The target is the bacterial transcription antitermination protein NusB.

Target sequence: MRAESKIRARALQLLYAWDVTDALSLQVIAAGFSNLAGRMSKVIAAAELLAGNVVADVDRLDAEIGSAADNWRLERIGAVERNILRLAVYELHVRAVPPRVAIDEAIQLAHWFAGSKAPGFVNGVLDTIARRMGRL

Starting minibinder: MKEREKLKKVLERNKELFEEDSDFEKLLEEALFILDKIKDPHAQRIFIRIVANMLEMEKEDRQ

Modelled complex:
Amino acid sequence: MRAESKIRARALQLLYAWDVTDALSLQVIAAGFSNLAGRMSKVIAAAELLAGNVVADVDRLDAEIGSAADNWRLERIGAVERNILRLAVYELHVRAVPPRVAIDEAIQLAHWFAGSKAPGFVNGVLDTIARRMGRL
Amino acid sequence: MKEREKLKKVLERNKELFEEDSDFEKLLEEALFILDKIKDPHAQRIFIRIVANMLEMEKEDRQ
Repeated sequence: MRAESKIRARALQLLYAWDVTDALSLQVIAAGFSNLAGRMSKVIAAAELLAGNVVADVDRLDAEIGSAADNWRLERIGAVERNILRLAVYELHVRAVPPRVAIDEAIQLAHWFAGSKAPGFVNGVLDTIARRMGRL
Repeated sequence: MKEREKLKKVLERNKELFEEDSDFEKLLEEALFILDKIKDPHAQRIFIRIVANMLEMEKEDRQ
């Protein structure tokens, strides 16, 4: 697995735990995972930075996702899918990678961590958002 | 709680990823701490599955 894909997968893990816990900060959650094999510390640090940037922007990201999903109840989207979408929409905004890369990586996360319907759903929502942003 | 035992088993199954027993024990304690903060048992089971998948990905990367 490429390093960038590992960073995204770890960021998703942090985002999910943050989203479903009461009052735990990303910092506390990231510290809990920093002891997973000492050679992983750079990946966890990058993942914590990425997840932290997503959390800082979450209200805007959620508004865009809700609008594109044609469903104003973000809580009805599974928490794994929701956080995949947050991460991908953030990446679309910061333009660190081409939009097809951000979308393809999100689809791969959906294959790995969510149900069999998730990749198609994630693809449709992100295609809509990227087109609205003029990125596709 | 059944979810705590599932998480322990997932981590024990992957104990070889840790160079020292103290690193394993710290991760186990911290993972259980996070799990205990998740109120919904369904969300707890998803968390355990995500941890298991991440550990499997680490094993595959070491091959």

All structures and binding effects described here are computed predictions, not measurements.

The first variant is M57I, in the binder's third helix, where methionine rests against the target's M1, W112 and F113. Should it bind worse than the starting design? No, it is predicted to bind better, and it becomes the parent sequence, the design on which further mutations are made. Isoleucine keeps target M1 and trades the two aromatic residues for K6, while binder I38 loses touch with target T21. A less flexible side chain may help, but the contacts alone don't explain the gain.

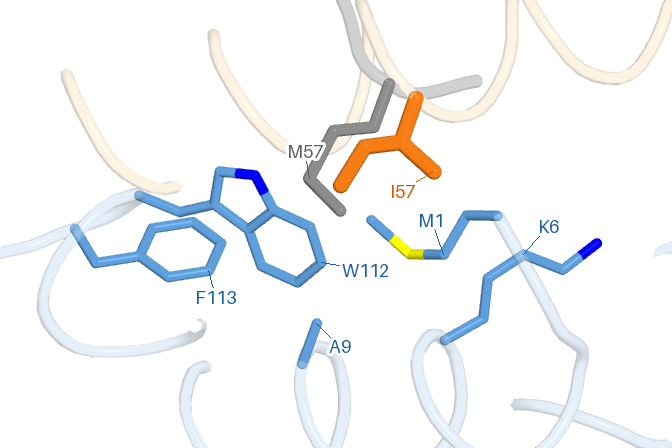
M57I beside target M1, K6, W112 and F113, with the old side chain in gray, the new one in orange and target residues in blue. The close-ups each come from a single predicted structure, whose polar contacts are dashed; a bond that most other predictions lack is treated as absent in the text.

In the binder's second helix, L27 leans on target F33. Where does L27Y land relative to the parent sequence? Far above it in predicted binding, so the mutation is kept. Tyrosine reaches both F33 and L36 on the target, and its broad ring probably covers this hydrophobic patch more fully than leucine can.

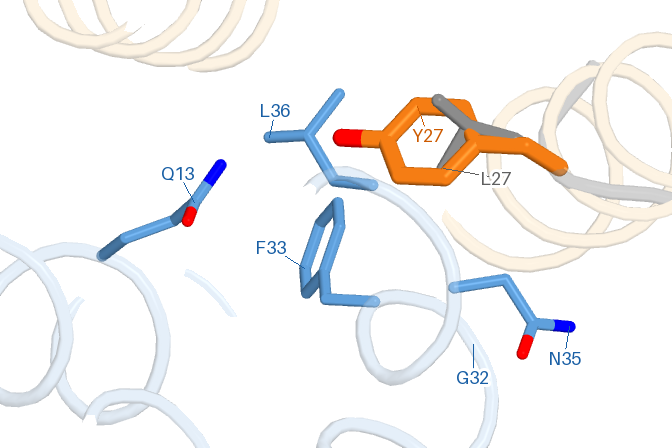
L27Y with target G32, F33, N35 and L36.

Binder N53, in the third helix, hydrogen bonds to the backbone of target W112 and touches F113. Is binding better after N53R, or not? Better, the prediction says, and R53 joins the parent sequence. The hydrogen bond goes, as does the contact between binder I57 and target K6, but arginine lies against both W112 and F113. Covering these rings may be worth more than the polar bond.

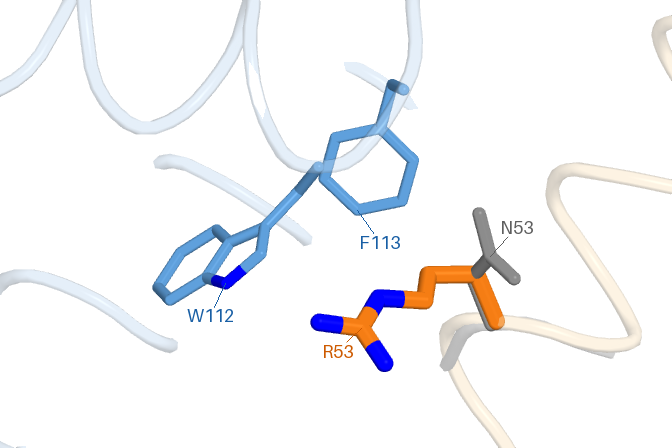
N53R next to target W112 and F113.

I34E changes a second-helix isoleucine that nestles among the target's L24, I29 and F33. Is predicted binding stronger or weaker? Much weaker, so I34 stays. Glutamate keeps only the F33 contact and the binder shifts position, parting its F18, K26 and Y27 from target L36, N35 and F33, respectively. The likely cause is the cost of pulling a charged group out of water and into a hydrophobic patch.

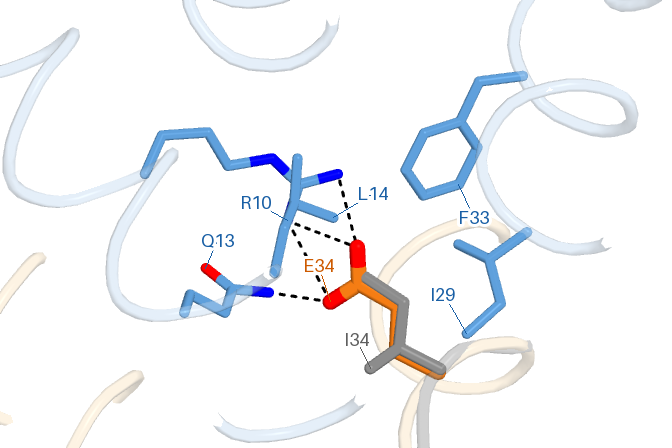
I34E, with the old binder laid onto the new pose, near target R10, Q13, L14, I29 and F33.

Binder Y27 touches target F33 and L36, while binder R53 covers target W112 and F113. Does Y27F/R53V make the binder stick better? No, predicted binding stays roughly where it was, and neither mutation is kept. Phenylalanine has the same partners as tyrosine, and valine holds on to F113 alone. A small hydrophobic residue seems able to stand in for arginine, though the two mutations could be offsetting each other.

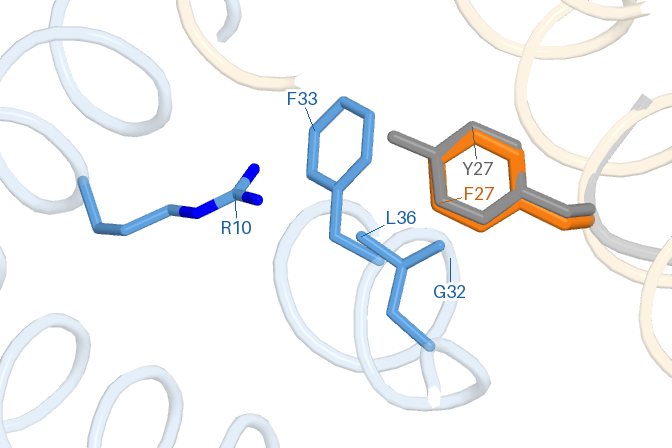
Y27F among target R10, G32, F33 and L36.

K26, on the binder's second helix, sits against target N35. Should we expect K26Q to bind worse than the parent sequence? No, it is predicted to bind about the same, and K26 remains. Glutamine preserves the contact and adds a hydrogen bond to N35. That bond may simply replace ones that both amides would otherwise make with water.

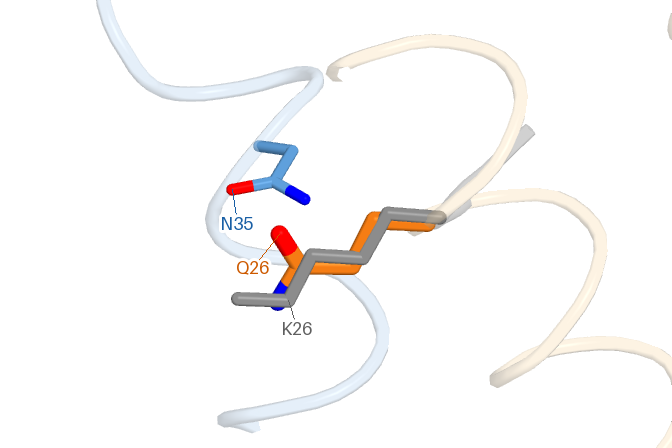
K26Q beside target N35.

E19Q removes the charge from a binder loop residue that forms a salt bridge with target R39. Where does this variant land? On par with the parent sequence in modelled binding, so it is set aside. Glutamine makes no lasting contact with the target, which suggests that the salt bridge contributes little, as is common for ion pairs on flexible loops.

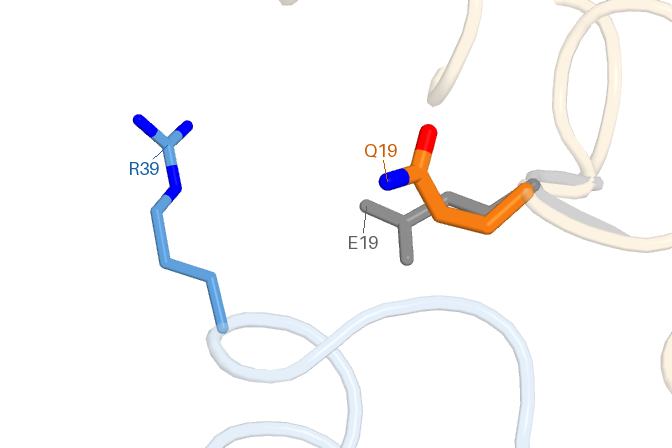
E19Q with target R39.

Y27W/M54S alters two of the binder's helices. Y27 lies on target F33 and L36, and M54, in the third helix, fits against target A9, R10 and F113. Is binding better afterward, or not? It is predicted to be far worse, and both mutations are dropped.

Tryptophan keeps tyrosine's partners, adds target N35 and hydrogen bonds to the backbone of F33, whereas serine only grazes target Q13 and F113. Binder F47 gains target Y16, but binder K26 and R53 lose target N35 and W112. Removing methionine's hydrophobic bulk is a plausible cause, although the larger ring at 27 could share the blame.

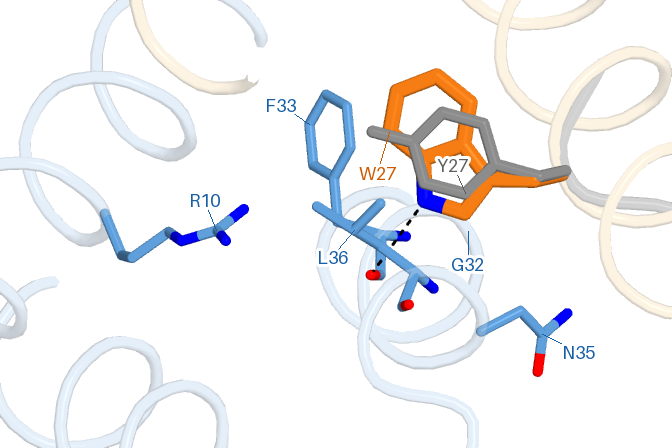
Y27W among target G32, F33, N35 and L36.

E30G/R53I replaces a second-helix glutamate resting on target G32, along with the arginine that covers target W112 and F113. Which word fits its binding, stronger or weaker? Stronger, by prediction, and both mutations enter the parent sequence. Glycine hardly reaches G32, isoleucine sits on F113, and binder V51 now meets target F33. Shedding a charge beside the hydrophobic patch may help, as may giving F113 a compact nonpolar partner, but this variant cannot separate the two.

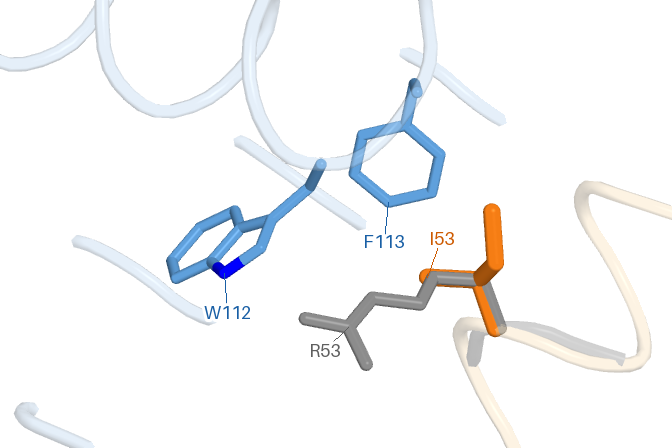
R53I next to target W112 and F113.

On the binder's third helix, E58 forms salt bridges with target K6 and R10 and touches M40. Does reversing its charge with E58R improve the binder's grip? No, computed binding is about level, and E58 stays. Arginine gives up those contacts and hydrogen bonds to the backbone of target L36 and A37, while binder M54 picks up target Q13. The new interactions may roughly repay the lost ones.

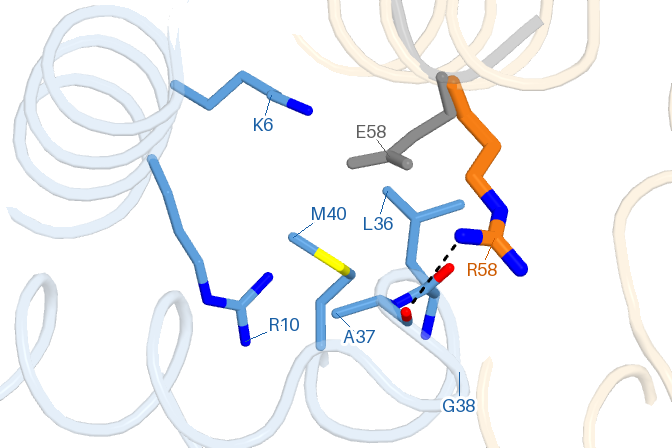
E58R with target K6, R10, L36, A37 and M40.

G30H restores a side chain where the binder's glycine only brushes target G32. Should it bind worse than the parent sequence? No, the prediction is about the same, so glycine is retained. Histidine contacts target I29, G32 and F33 and hydrogen bonds to the backbone of the first two. Meanwhile, binder F47 and V51 both lose target F33, so the local gain may be paid for elsewhere.

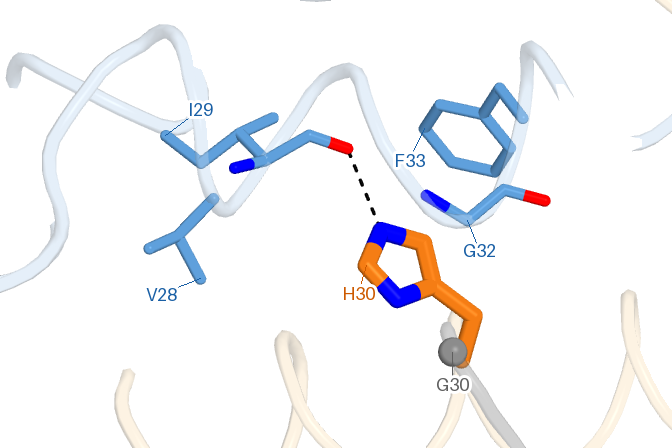
G30H beside target V28, I29, G32 and F33.

Y27F now comes on its own, taking the hydroxyl off the binder ring that lies against target F33 and L36. Where does it fall relative to the parent sequence? Level with it in predicted binding, and Y27 stays. Phenylalanine keeps both partners, which suggests that tyrosine's advantage over leucine comes from the aromatic ring.

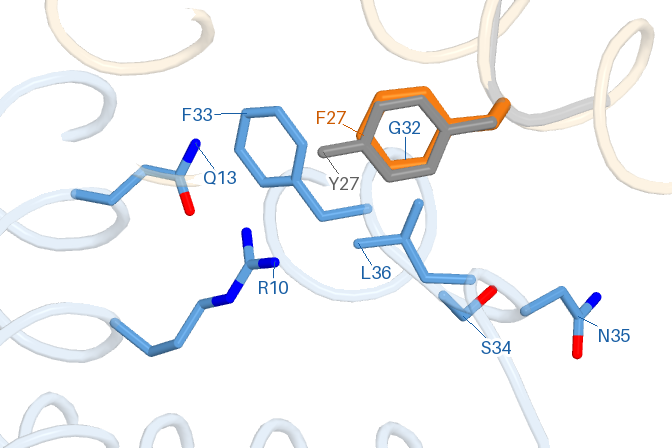
Y27F with target residues including Q13, F33 and L36.

Near the end of the binder's third helix, R62 makes only glancing contact with target A37. Is binding better after R62K, or not? It is predicted to be essentially unchanged, and the mutation is not kept. Lysine sits near the similarly positive target R39, and binder I57 gains target W112. Any repulsion appears mild, perhaps because water screens charges at the rim of the interface.

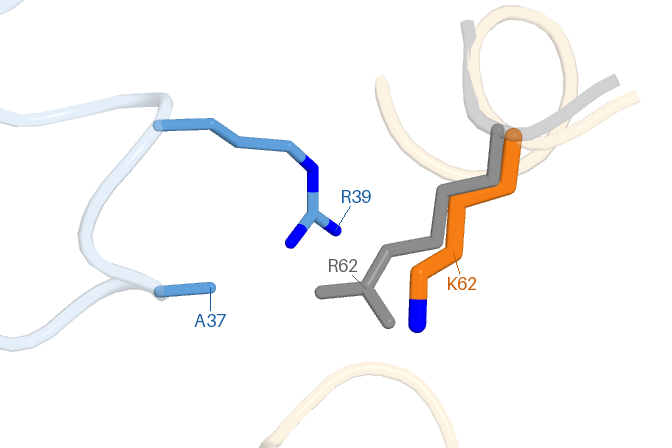
R62K near target A37 and R39.

I57W puts a much larger side chain where the binder's isoleucine touches target M1 and K6. Is the expected binding stronger or weaker? Neither, so I57 remains. Tryptophan reaches target M1, A9, W112 and F113 but leaves K6, and binder D61 loses its hydrogen bond to the backbone of target M1. There seems to be room for bulk here, with the wider coverage possibly canceled by those losses.

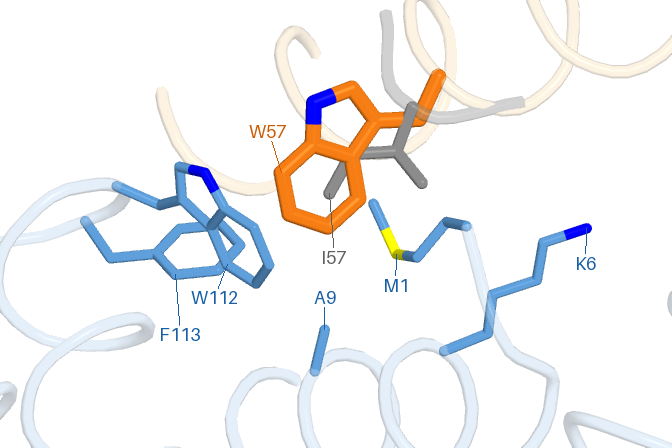
I57W among target M1, K6, A9, W112 and F113.

Binder I53 rests on target F113, and binder R62 skims target A37. Does I53S/R62N make the binder stick better? No, it makes predicted binding worse, and the parent sequence stands. Serine still touches F113 and asparagine hydrogen bonds to target R39. Since position 62 has already tolerated lysine, the likelier problem is a small polar residue facing an aromatic ring, though neither mutation is tested alone.

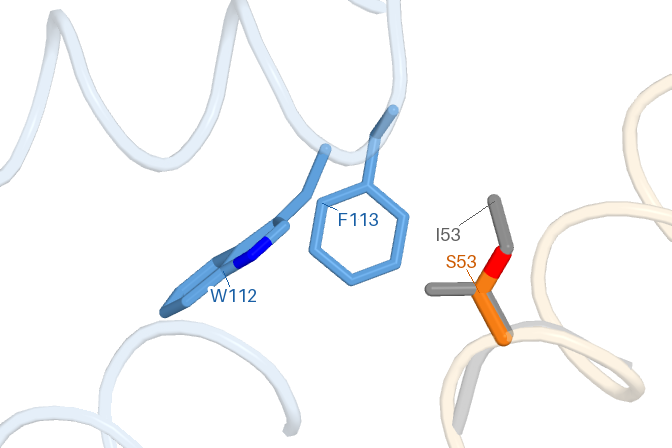
I53S next to target W112 and F113.

A31S/R62Q changes two binder residues in faint contact with the target: A31, in the second helix, near G32 and F33, and R62 near A37. Should this variant bind worse? No, it is predicted to bind about as well as the parent sequence, and it is not carried forward. Serine's contacts are as faint as alanine's, glutamine finds no steady partner, and binder V51 loses target F33. Neither swap appears to disturb anything essential.

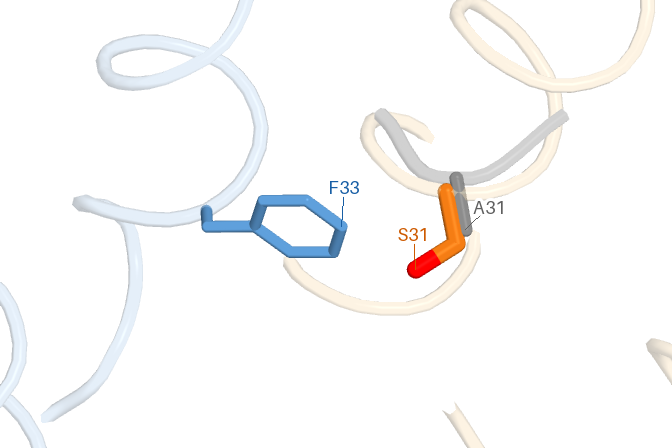
A31S beside target F33.

The best design overall carries L27Y/E30G/N53I/M57I and is predicted to bind far better than the starting minibinder, with a confidently modelled interface.

Final sequence: MKEREKLKKVLERNKELFEEDSDFEKYLEGALFILDKIKDPHAQRIFIRIVAIMLEIEKEDRQ

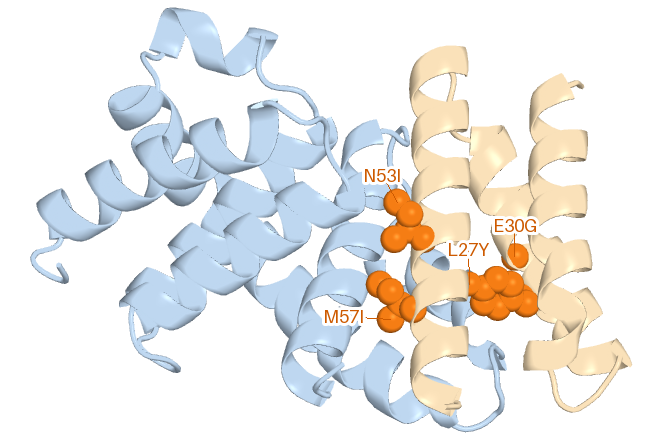
The whole final complex, with the target in pale blue, the binder in pale orange and the side chains that differ from the start as orange spheres.

What the predictions favor against NusB is, above all, hydrophobic coverage of two patches. The first, around target I29, F33 and L36, calls for an aromatic ring at binder position 27, either tyrosine or phenylalanine, and a nonpolar residue such as isoleucine at 34, with binder F47 and V51 alongside. Nearby, glycine and histidine do about equally well at binder position 30.

The second patch runs from target W112 and F113 to M1 and A9. Here the predictions prefer a side chain with some hydrocarbon surface at binder position 53: arginine beats asparagine, and the best design has isoleucine. That design also keeps methionine at 54, while at 57 isoleucine improves on methionine and tryptophan adds nothing further. Binder A43, I46 and I50 cover target Y16, and binder K39 and D61 pair with target D22 and K6, although none of these positions is tested by mutation.

The predictions argue against burying a charge at binder position 34 and, less certainly because the mutations come in pairs, against serine at 53 or 54 and tryptophan at 27. The polar swaps at binder positions 19, 26, 58 and 62 make little difference on their own, so an extra hydrogen bond or salt bridge is a poor reason to give up a well-fitted hydrophobic contact.